# Reading a nanobody interface with a universal stress protein

The target was a universal stress protein, or possibly one domain of it: MYKKIIVPVDLSATDKGEKILEKAKALLDPDGEIVLINVVEELPGYMAIDLPVDLIENAIKDAKAKLSDLKTKAGFKGSQEIRSGAPAREIIAAAEEHKADLIIIASHTPDFSNYFIGATADRVVRHAKCSVLVDR

The starting binder was a 119-residue nanobody: QVKLQESGGGLVQPGGSLRLSCASSVPLSKFVLTGWYRQAPGKQRELVAGILIRGLQLYADSVKGRFTISRDDAKNTVFLQMNSLTTEDTAVYYCNAATPVNGIRIDYWGQGTQVTVSS

A model of the two together, with the target as the first chain:
Amino acid sequence: MYKKIIVPVDLSATDKGEKILEKAKALLDPDGEIVLINVVEELPGYMAIDLPVDLIENAIKDAKAKLSDLKTKAGFKGSQEIRSGAPAREIIAAAEEHKADLIIIASHTPDFSNYFIGATADRVVRHAKCSVLVDR
Amino acid sequence: QVKLQESGGGLVQPGGSLRLSCASSVPLSKFVLTGWYRQAPGKQRELVAGILIRGLQLYADSVKGRFTISRDDAKNTVFLQMNSLTTEDTAVYYCNAATPVNGIRIDYWGQGTQVTVSS
């Protein structure tokens, strides 16, 4: 059983996030905690040139609300956070910051999902300092 | 060659609903940002809603709570569900997709679809 599990989720597919969270709960010690995270892509200024200045901040606030709802629905002890940056780097950093002993990550999405999601899982497996479960 | 094709526009009464679709000739994973802009007569084109490649949804304040953006990666299609429409929503709606190329934002645009909200 594990004491601290990192669970990255894709907010466009919350039903998949619910299934991964059920697996995390099954692997969790009675006193254990789950850290639910979403990693958002940073937009360089040239990509955001015609966006209102507060648009991204409001979107992150909405993402935090979605994570909170998912935590409440799934019913686990722990926390949620939004991180910005490269997905694998931020997942690994969260695991180190929280002293996690497990990361559960999806290996890919089958629908025209691309190397990016597979590349994230590959990089996490290669570089994480704790156990990694790749959910298929 | 990227092509974006909108559908679903039309005439609707206030309080009604419409669903816009934007079909892409390439996988949506090719774009960092996809979404919808609109332009009413005499006004500047404005962002209505967007979705980032990892699913972060962006909404203009004027449509938040009424409009929902979504995507279906299997169909290469982005949707805009528009509920509780008012006459202020009357505009041409354009599908947009954006990707970086060598530090430059490259945009692709559909031809637009008219949405008219009137009694």

The site on the target spanned a loop at D10–A13, a strand at N38–E41, a loop and helix stretch from L43 to L51, and a helix from L55 to A63, with H108 and S113 also bordering it. The nanobody approached with all three CDR loops and some framework residues. Numbering is sequential along each chain and follows no antibody scheme.

All structures and outcomes here were computed, not measured, with each effect inferred by comparing predicted interfaces. Every mutant was built on the running best and judged against it.

## 1. G103→S + R105→P

Mutant G103→S + R105→P was predicted to bind far more weakly. In CDR3, G103 had only grazed target Y46. R105, by contrast, had packed against target Y46 and M47, hydrogen-bonded to the M47 backbone and formed a salt bridge with D50. The mutant had no reliable pose. Proline lacks arginine's reach and charge, making R105→P the likelier cause, although the pair was not separated.

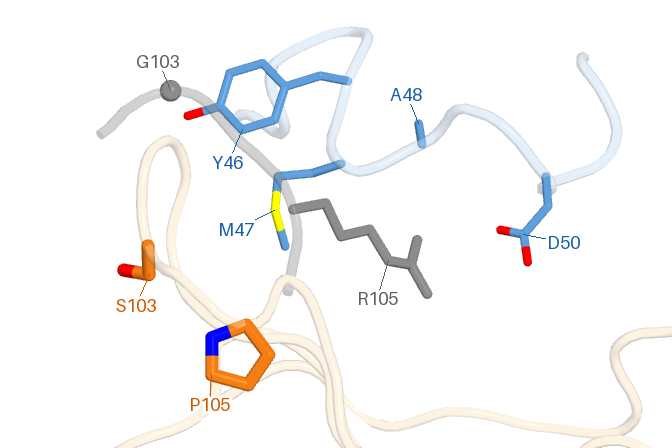
R105→P and G103→S, laid onto the earlier design's pose near target Y46, M47, A48 and D50, with old side chains gray, new ones orange and target residues blue. Dashes in these pictures mark polar contacts in a single prediction; the discussion ignores those that don't recur across predictions.

## 2. T34→L + I104→E

Applied to the running best, T34→L + I104→E was binding-neutral in the prediction and was not kept. Neither threonine nor leucine at CDR1 position 34 held a steady target contact. In CDR3, glutamate brushed target Y46 as lightly as isoleucine had, which probably explains why a new charge was tolerated.

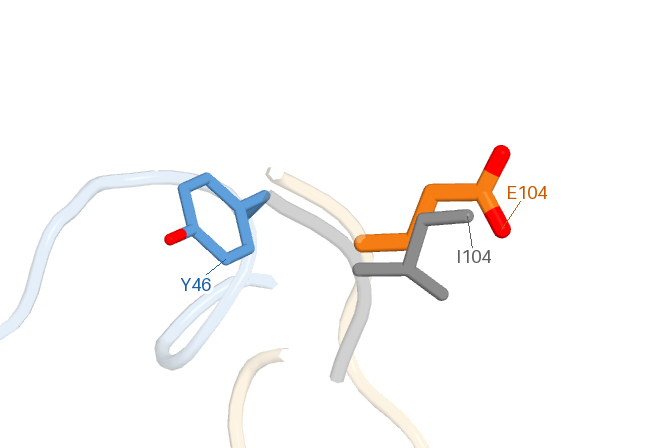
I104→E beside target Y46.

## 3. V32→P + I53→G

The binder bearing V32→P + I53→G was expected to stick to the target better, and became the running best. In CDR1, V32 had packed on target M47, whereas P32 lay against L43. CDR2 position 53 barely reached target E41 either way.

The pose shifted, bringing binder L33 and L58 against target L51, and binder L56 against target I60. Proline restricts a backbone and glycine frees it, so the pair may have reseated the loops for better hydrophobic packing. Neither substitution could be credited alone.

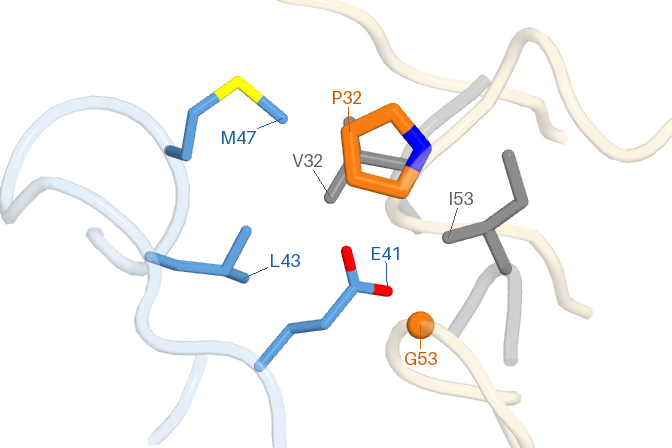
V32→P and I53→G with target E41, L43 and M47.

## 4. G55→D + I104→G

G55→D + I104→G had essentially no effect on predicted binding and was set aside. G55, in CDR2, had skimmed the target's D10–S12 loop. Aspartate hydrogen-bonded to target N38 and the L11 backbone, but also pressed its negative charge against D10. Position 104 remained marginal.

Elsewhere, binder Y37 lost its hydrogen bond to target D50, binder R105 left target Y46, and binder D73 escaped the like charge of target D10. Gains and losses may have cancelled.

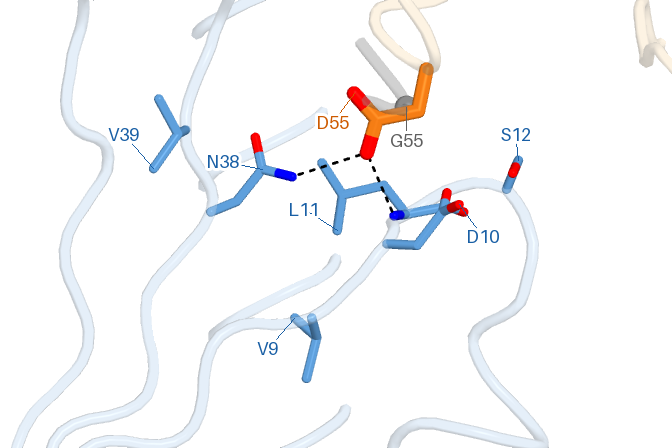
G55→D with target V9, D10, L11, S12, N38 and V39.

## 5. I51→A + I104→F

Mutant I51→A + I104→F showed diminished binding in the model. Binder I51, in CDR2, had packed on target S12, and the shorter alanine kept no steady contact. F104 still only grazed target Y46. The lost packing was the more visible explanation, though a cost from the bulky phenylalanine could not be excluded.

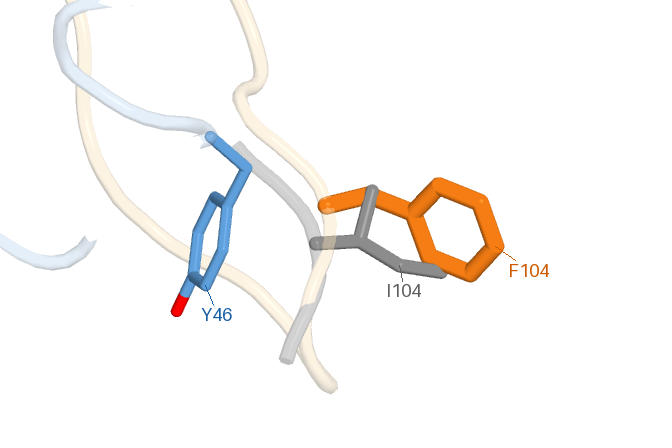
I104→F beside target Y46.

## 6. L52→I + R105→L

Applied to the running best, L52→I + R105→L strongly disfavored predicted binding. Binder L52, in CDR2, had rested on target L43, but the mutant could not be placed with confidence. Leucine at 105 retained hydrophobic bulk, yet its side chain could neither pair with target D50 nor donate a hydrogen bond to the M47 backbone. This suggested that arginine's polar tip mattered, although the altered branching at 52 may have contributed.

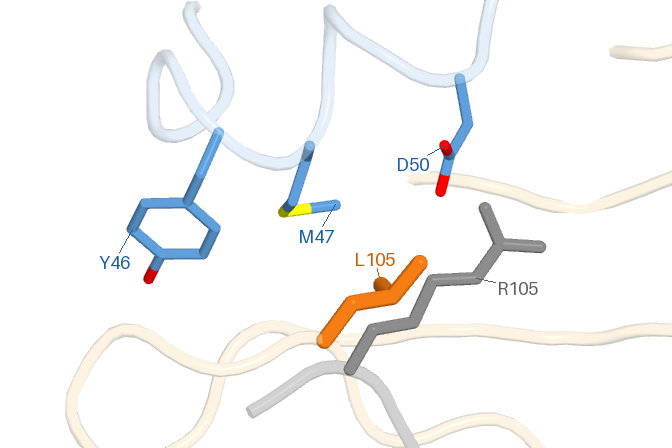
R105→L with target Y46, M47 and D50.

## 7. L52→Y + A98→L

The binder bearing L52→Y + A98→L was predicted to stick about as well as the running best, which stayed in place. Where leucine had packed on target L43, tyrosine spread across V40, E42, L43, L51 and I56 and hydrogen-bonded to the L43 backbone. In CDR3, L98 packed on target M47, which alanine had scarcely reached. Binder R71 also gained hydrogen bonds to target S12 and T14. The contacts did not explain why this richer interface brought no gain.

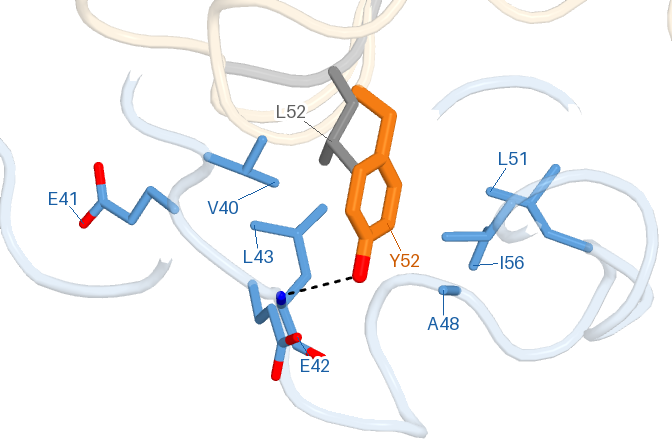
L52→Y with target V40, E41, E42, L43, A48, L51 and I56.

## 8. R54→H + P100→N

R54→H + P100→N greatly weakened computed binding. In CDR2, histidine kept arginine's packing on target P87 and added a hydrogen bond to E41. In CDR3, P100 had packed on target Y46 and M47; asparagine touched and hydrogen-bonded to Y46 but lost M47. Binder Y37 also lost its bond to target D50. The new hydrogen bonds apparently could not make up for the loss of proline's rigid, nonpolar ring, arginine's charge, or both.

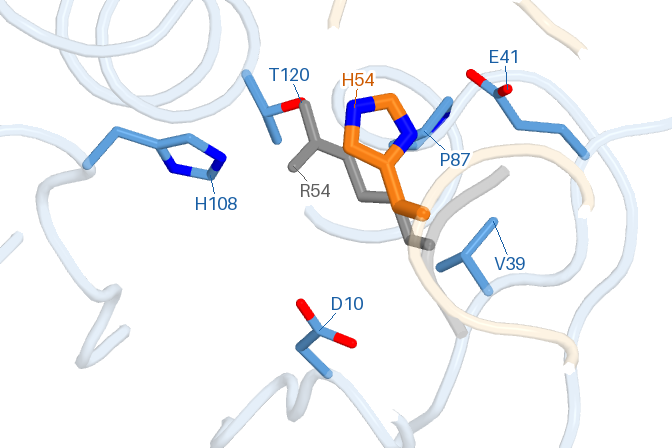
R54→H with target D10, V39, E41, P87, H108 and T120.

## 9. Q57→I + R105→M

Mutant Q57→I + R105→M had sharply diminished predicted binding and no dependable pose. Q57, in CDR2, had packed on target S12 and hydrogen-bonded to K66. Methionine at 105 was long and flexible but uncharged, so it could not supply the salt bridge to target D50. Proline, leucine and methionine had now all accompanied the same collapse, pointing to a need for arginine, though each came with another substitution.

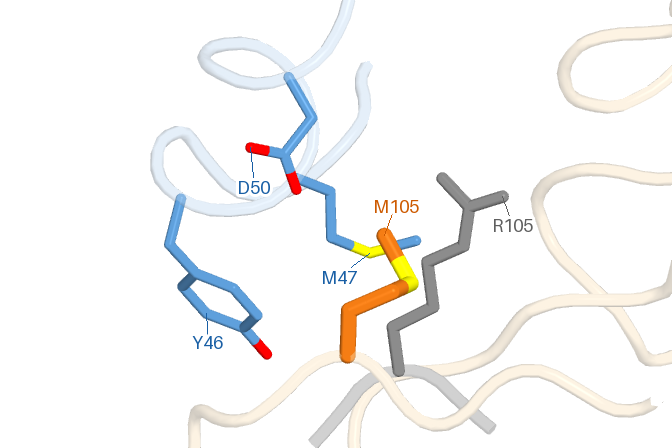
R105→M with target Y46, M47 and D50.

## 10. L58→K

Applied to the running best, L58→K heavily disfavored binding in the model. Binder L58, in CDR2, had nestled against target L51 and L55, and with lysine no credible pose emerged. Here the loss belonged to a single substitution. The target's leucines offered a greasy surface that probably could not compensate a polar group for giving up water.

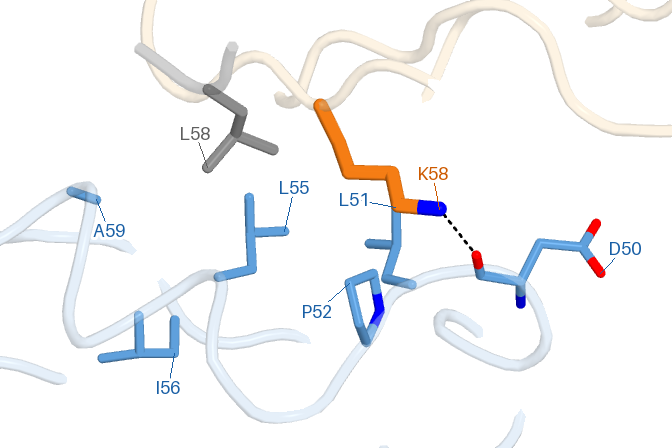
L58→K with target D50, L51, P52, L55, I56 and A59.

## 11. Q57→P

The binder bearing Q57→P was predicted to stick better and took over as the running best. Proline gave up glutamine's hydrogen bond to target K66 but packed on L11 as well as S12. Nearby, binder G55 gained a backbone-to-backbone hydrogen bond with target L11, binder L58 reached target A59, and binder R71 hydrogen-bonded to target S12.

The ring plausibly held CDR2 in a shape that suited the target loop. The K66 bond was evidently dispensable, which also strengthened the case against R105→M in mutant 9.

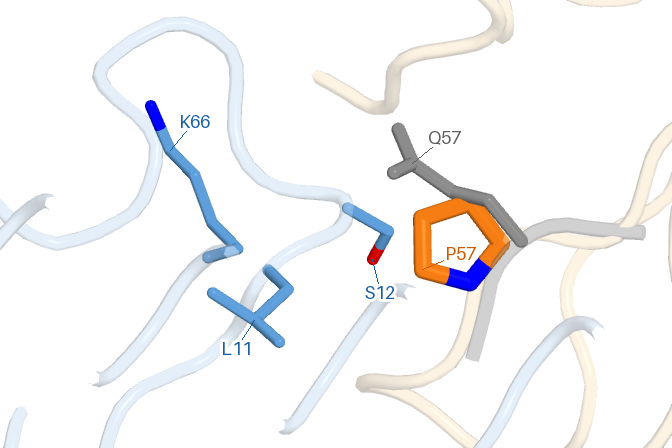
Q57→P with target L11, S12 and K66.

## 12. L58→Q + I104→F

L58→Q + I104→F severely weakened predicted binding, leaving no trustworthy pose. Binder L58 had been packing on target L51, L55 and A59, while I104 hardly touched Y46. Phenylalanine at 104 had previously been compatible with a defined pose, so glutamine was the stronger suspect. Even without a charge, a polar side chain seemed ill suited to this patch.

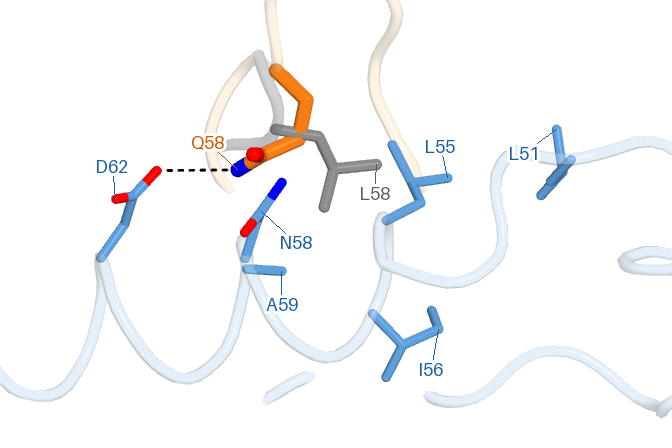
L58→Q with target L51, L55, I56, N58, A59 and D62.

## 13. L33→S + L56→G

Mutant L33→S + L56→G was modelled as binding far more weakly, with no settled pose. L33, in CDR1, had packed on target L51. L56, in CDR2, had fitted against target V40, A59 and I60, bridging strand and helix. Serine and glycine both removed hydrophobic bulk, probably leaving those surfaces uncovered, but their separate costs were unknown.

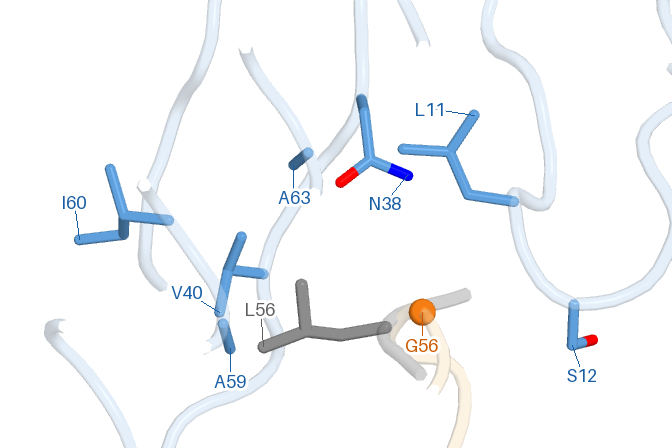
L56→G with target L11, S12, N38, V40, A59, I60 and A63.

## 14. T34→L + G55→T

Applied to the running best, T34→L + G55→T favored predicted binding, and both were carried forward. Position 34 again had no steady contact. G55 had used its backbone to hydrogen-bond with target L11 and N38. Threonine kept bonds to both, added one to the V39 backbone and packed on D10, without the repulsion that aspartate had brought.

Binder G53 also gained a backbone bond with target E41. Binder L33 moved from target L51 to M47, binder L52 moved from target L43 to I56, and binder L58 left target A59. Threonine was the likelier source of the gain, though an indirect contribution from L34 remained possible.

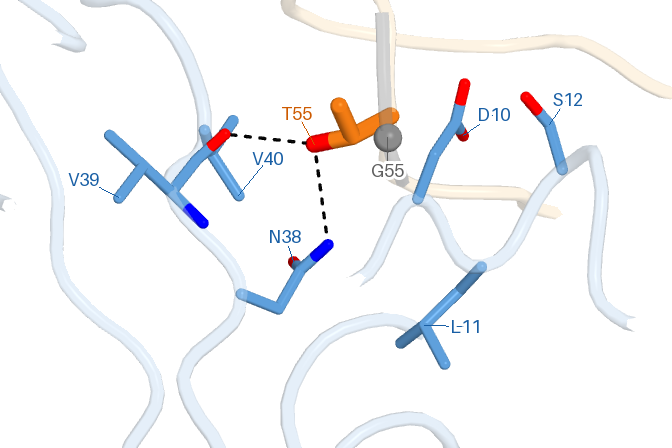
G55→T with target D10, L11, S12, N38, V39 and V40.

## 15. L52→P + I104→L

The binder bearing L52→P + I104→L was expected to stick far worse than the running best. Position 52 traded target I56 for L51, while position 104 stayed peripheral. Binder L33 regained target L51, but binder P32 lost target L43, T55 lost its bond to target N38, and L58 lost target L55. Since the much larger tyrosine had been tolerated at 52, proline may have distorted the CDR2 backbone.

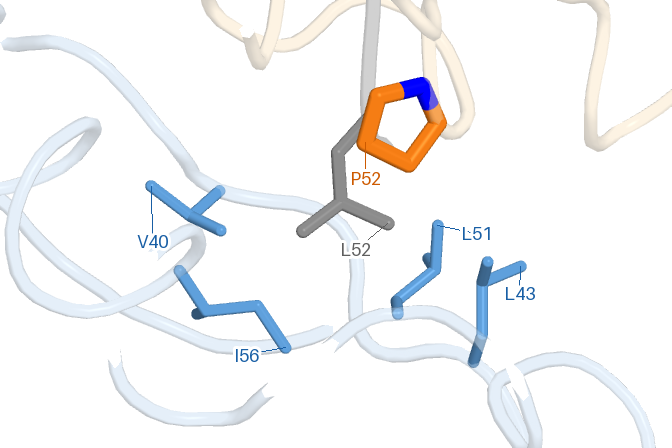
L52→P with target V40, L43, L51 and I56.

## 16. L58→N

L58→N markedly weakened predicted binding. Asparagine still touched target L55 but exchanged L51 for P52, and the pose shifted. Binder L33 gained target L43 and L51, and binder L52 swapped target I56 for L43, while binder P32 and I51 lost their packing on target L43 and S12, respectively. Asparagine is close to leucine in size, so polarity was the likely problem, as with lysine and glutamine.

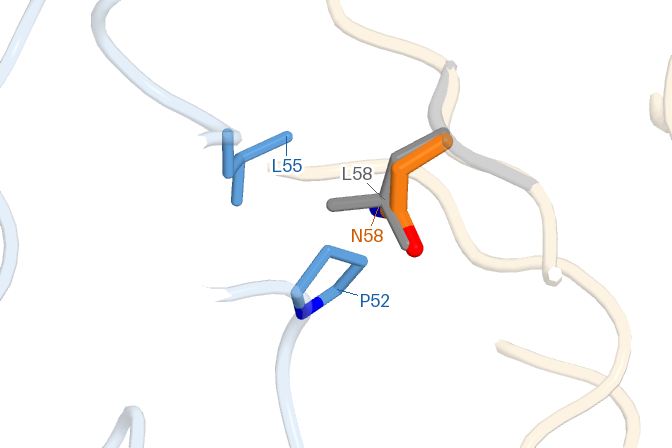
L58→N with target P52 and L55, with the old binder laid onto the new pose.

## What this target wants from a binder

The best design overall was mutant 14, carrying V32→P + T34→L + I53→G + G55→T + Q57→P. It had a confidently modelled interface and far better predicted binding than the start.

Its sequence was: QVKLQESGGGLVQPGGSLRLSCASSVPLSKFPLLGWYRQAPGKQRELVAGILGRTLPLYADSVKGRFTISRDDAKNTVFLQMNSLTTEDTAVYYCNAATPVNGIRIDYWGQGTQVTVSS

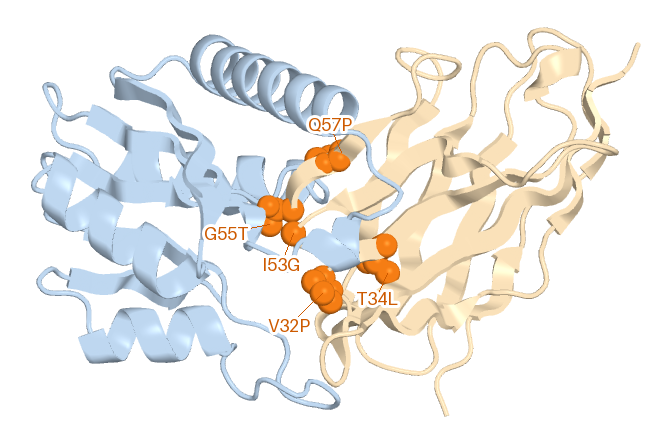
The final complex, with the target pale blue, the binder pale orange and side chains that differ from the start as orange spheres.

The predictions favored a hydrophobic center built largely from CDR2. The clearest case was binder L58 against target L51 and L55. Less directly, they supported binder L56 against target V40, A59 and I60, binder I51 against target S12, and binder P32, L33 and P100 over target L43, Y46 and M47.

Beside that center, they favored a close fit to the target's D10–S12 loop and N38–E41 strand, with proline at binder position 57, a small, neutral hydrogen-bonding threonine at 55, and glycine at 53. In CDR3, they favored arginine at 105, able both to pack on target M47 and to pair with D50.

The changes to avoid, by these predictions, were polar or charged residues at 58 and, on the evidence of paired substitutions, losing R105, shrinking the hydrophobic side chains or placing proline at 52. Extra contacts and hydrogen bonds alone did not ensure better predicted binding.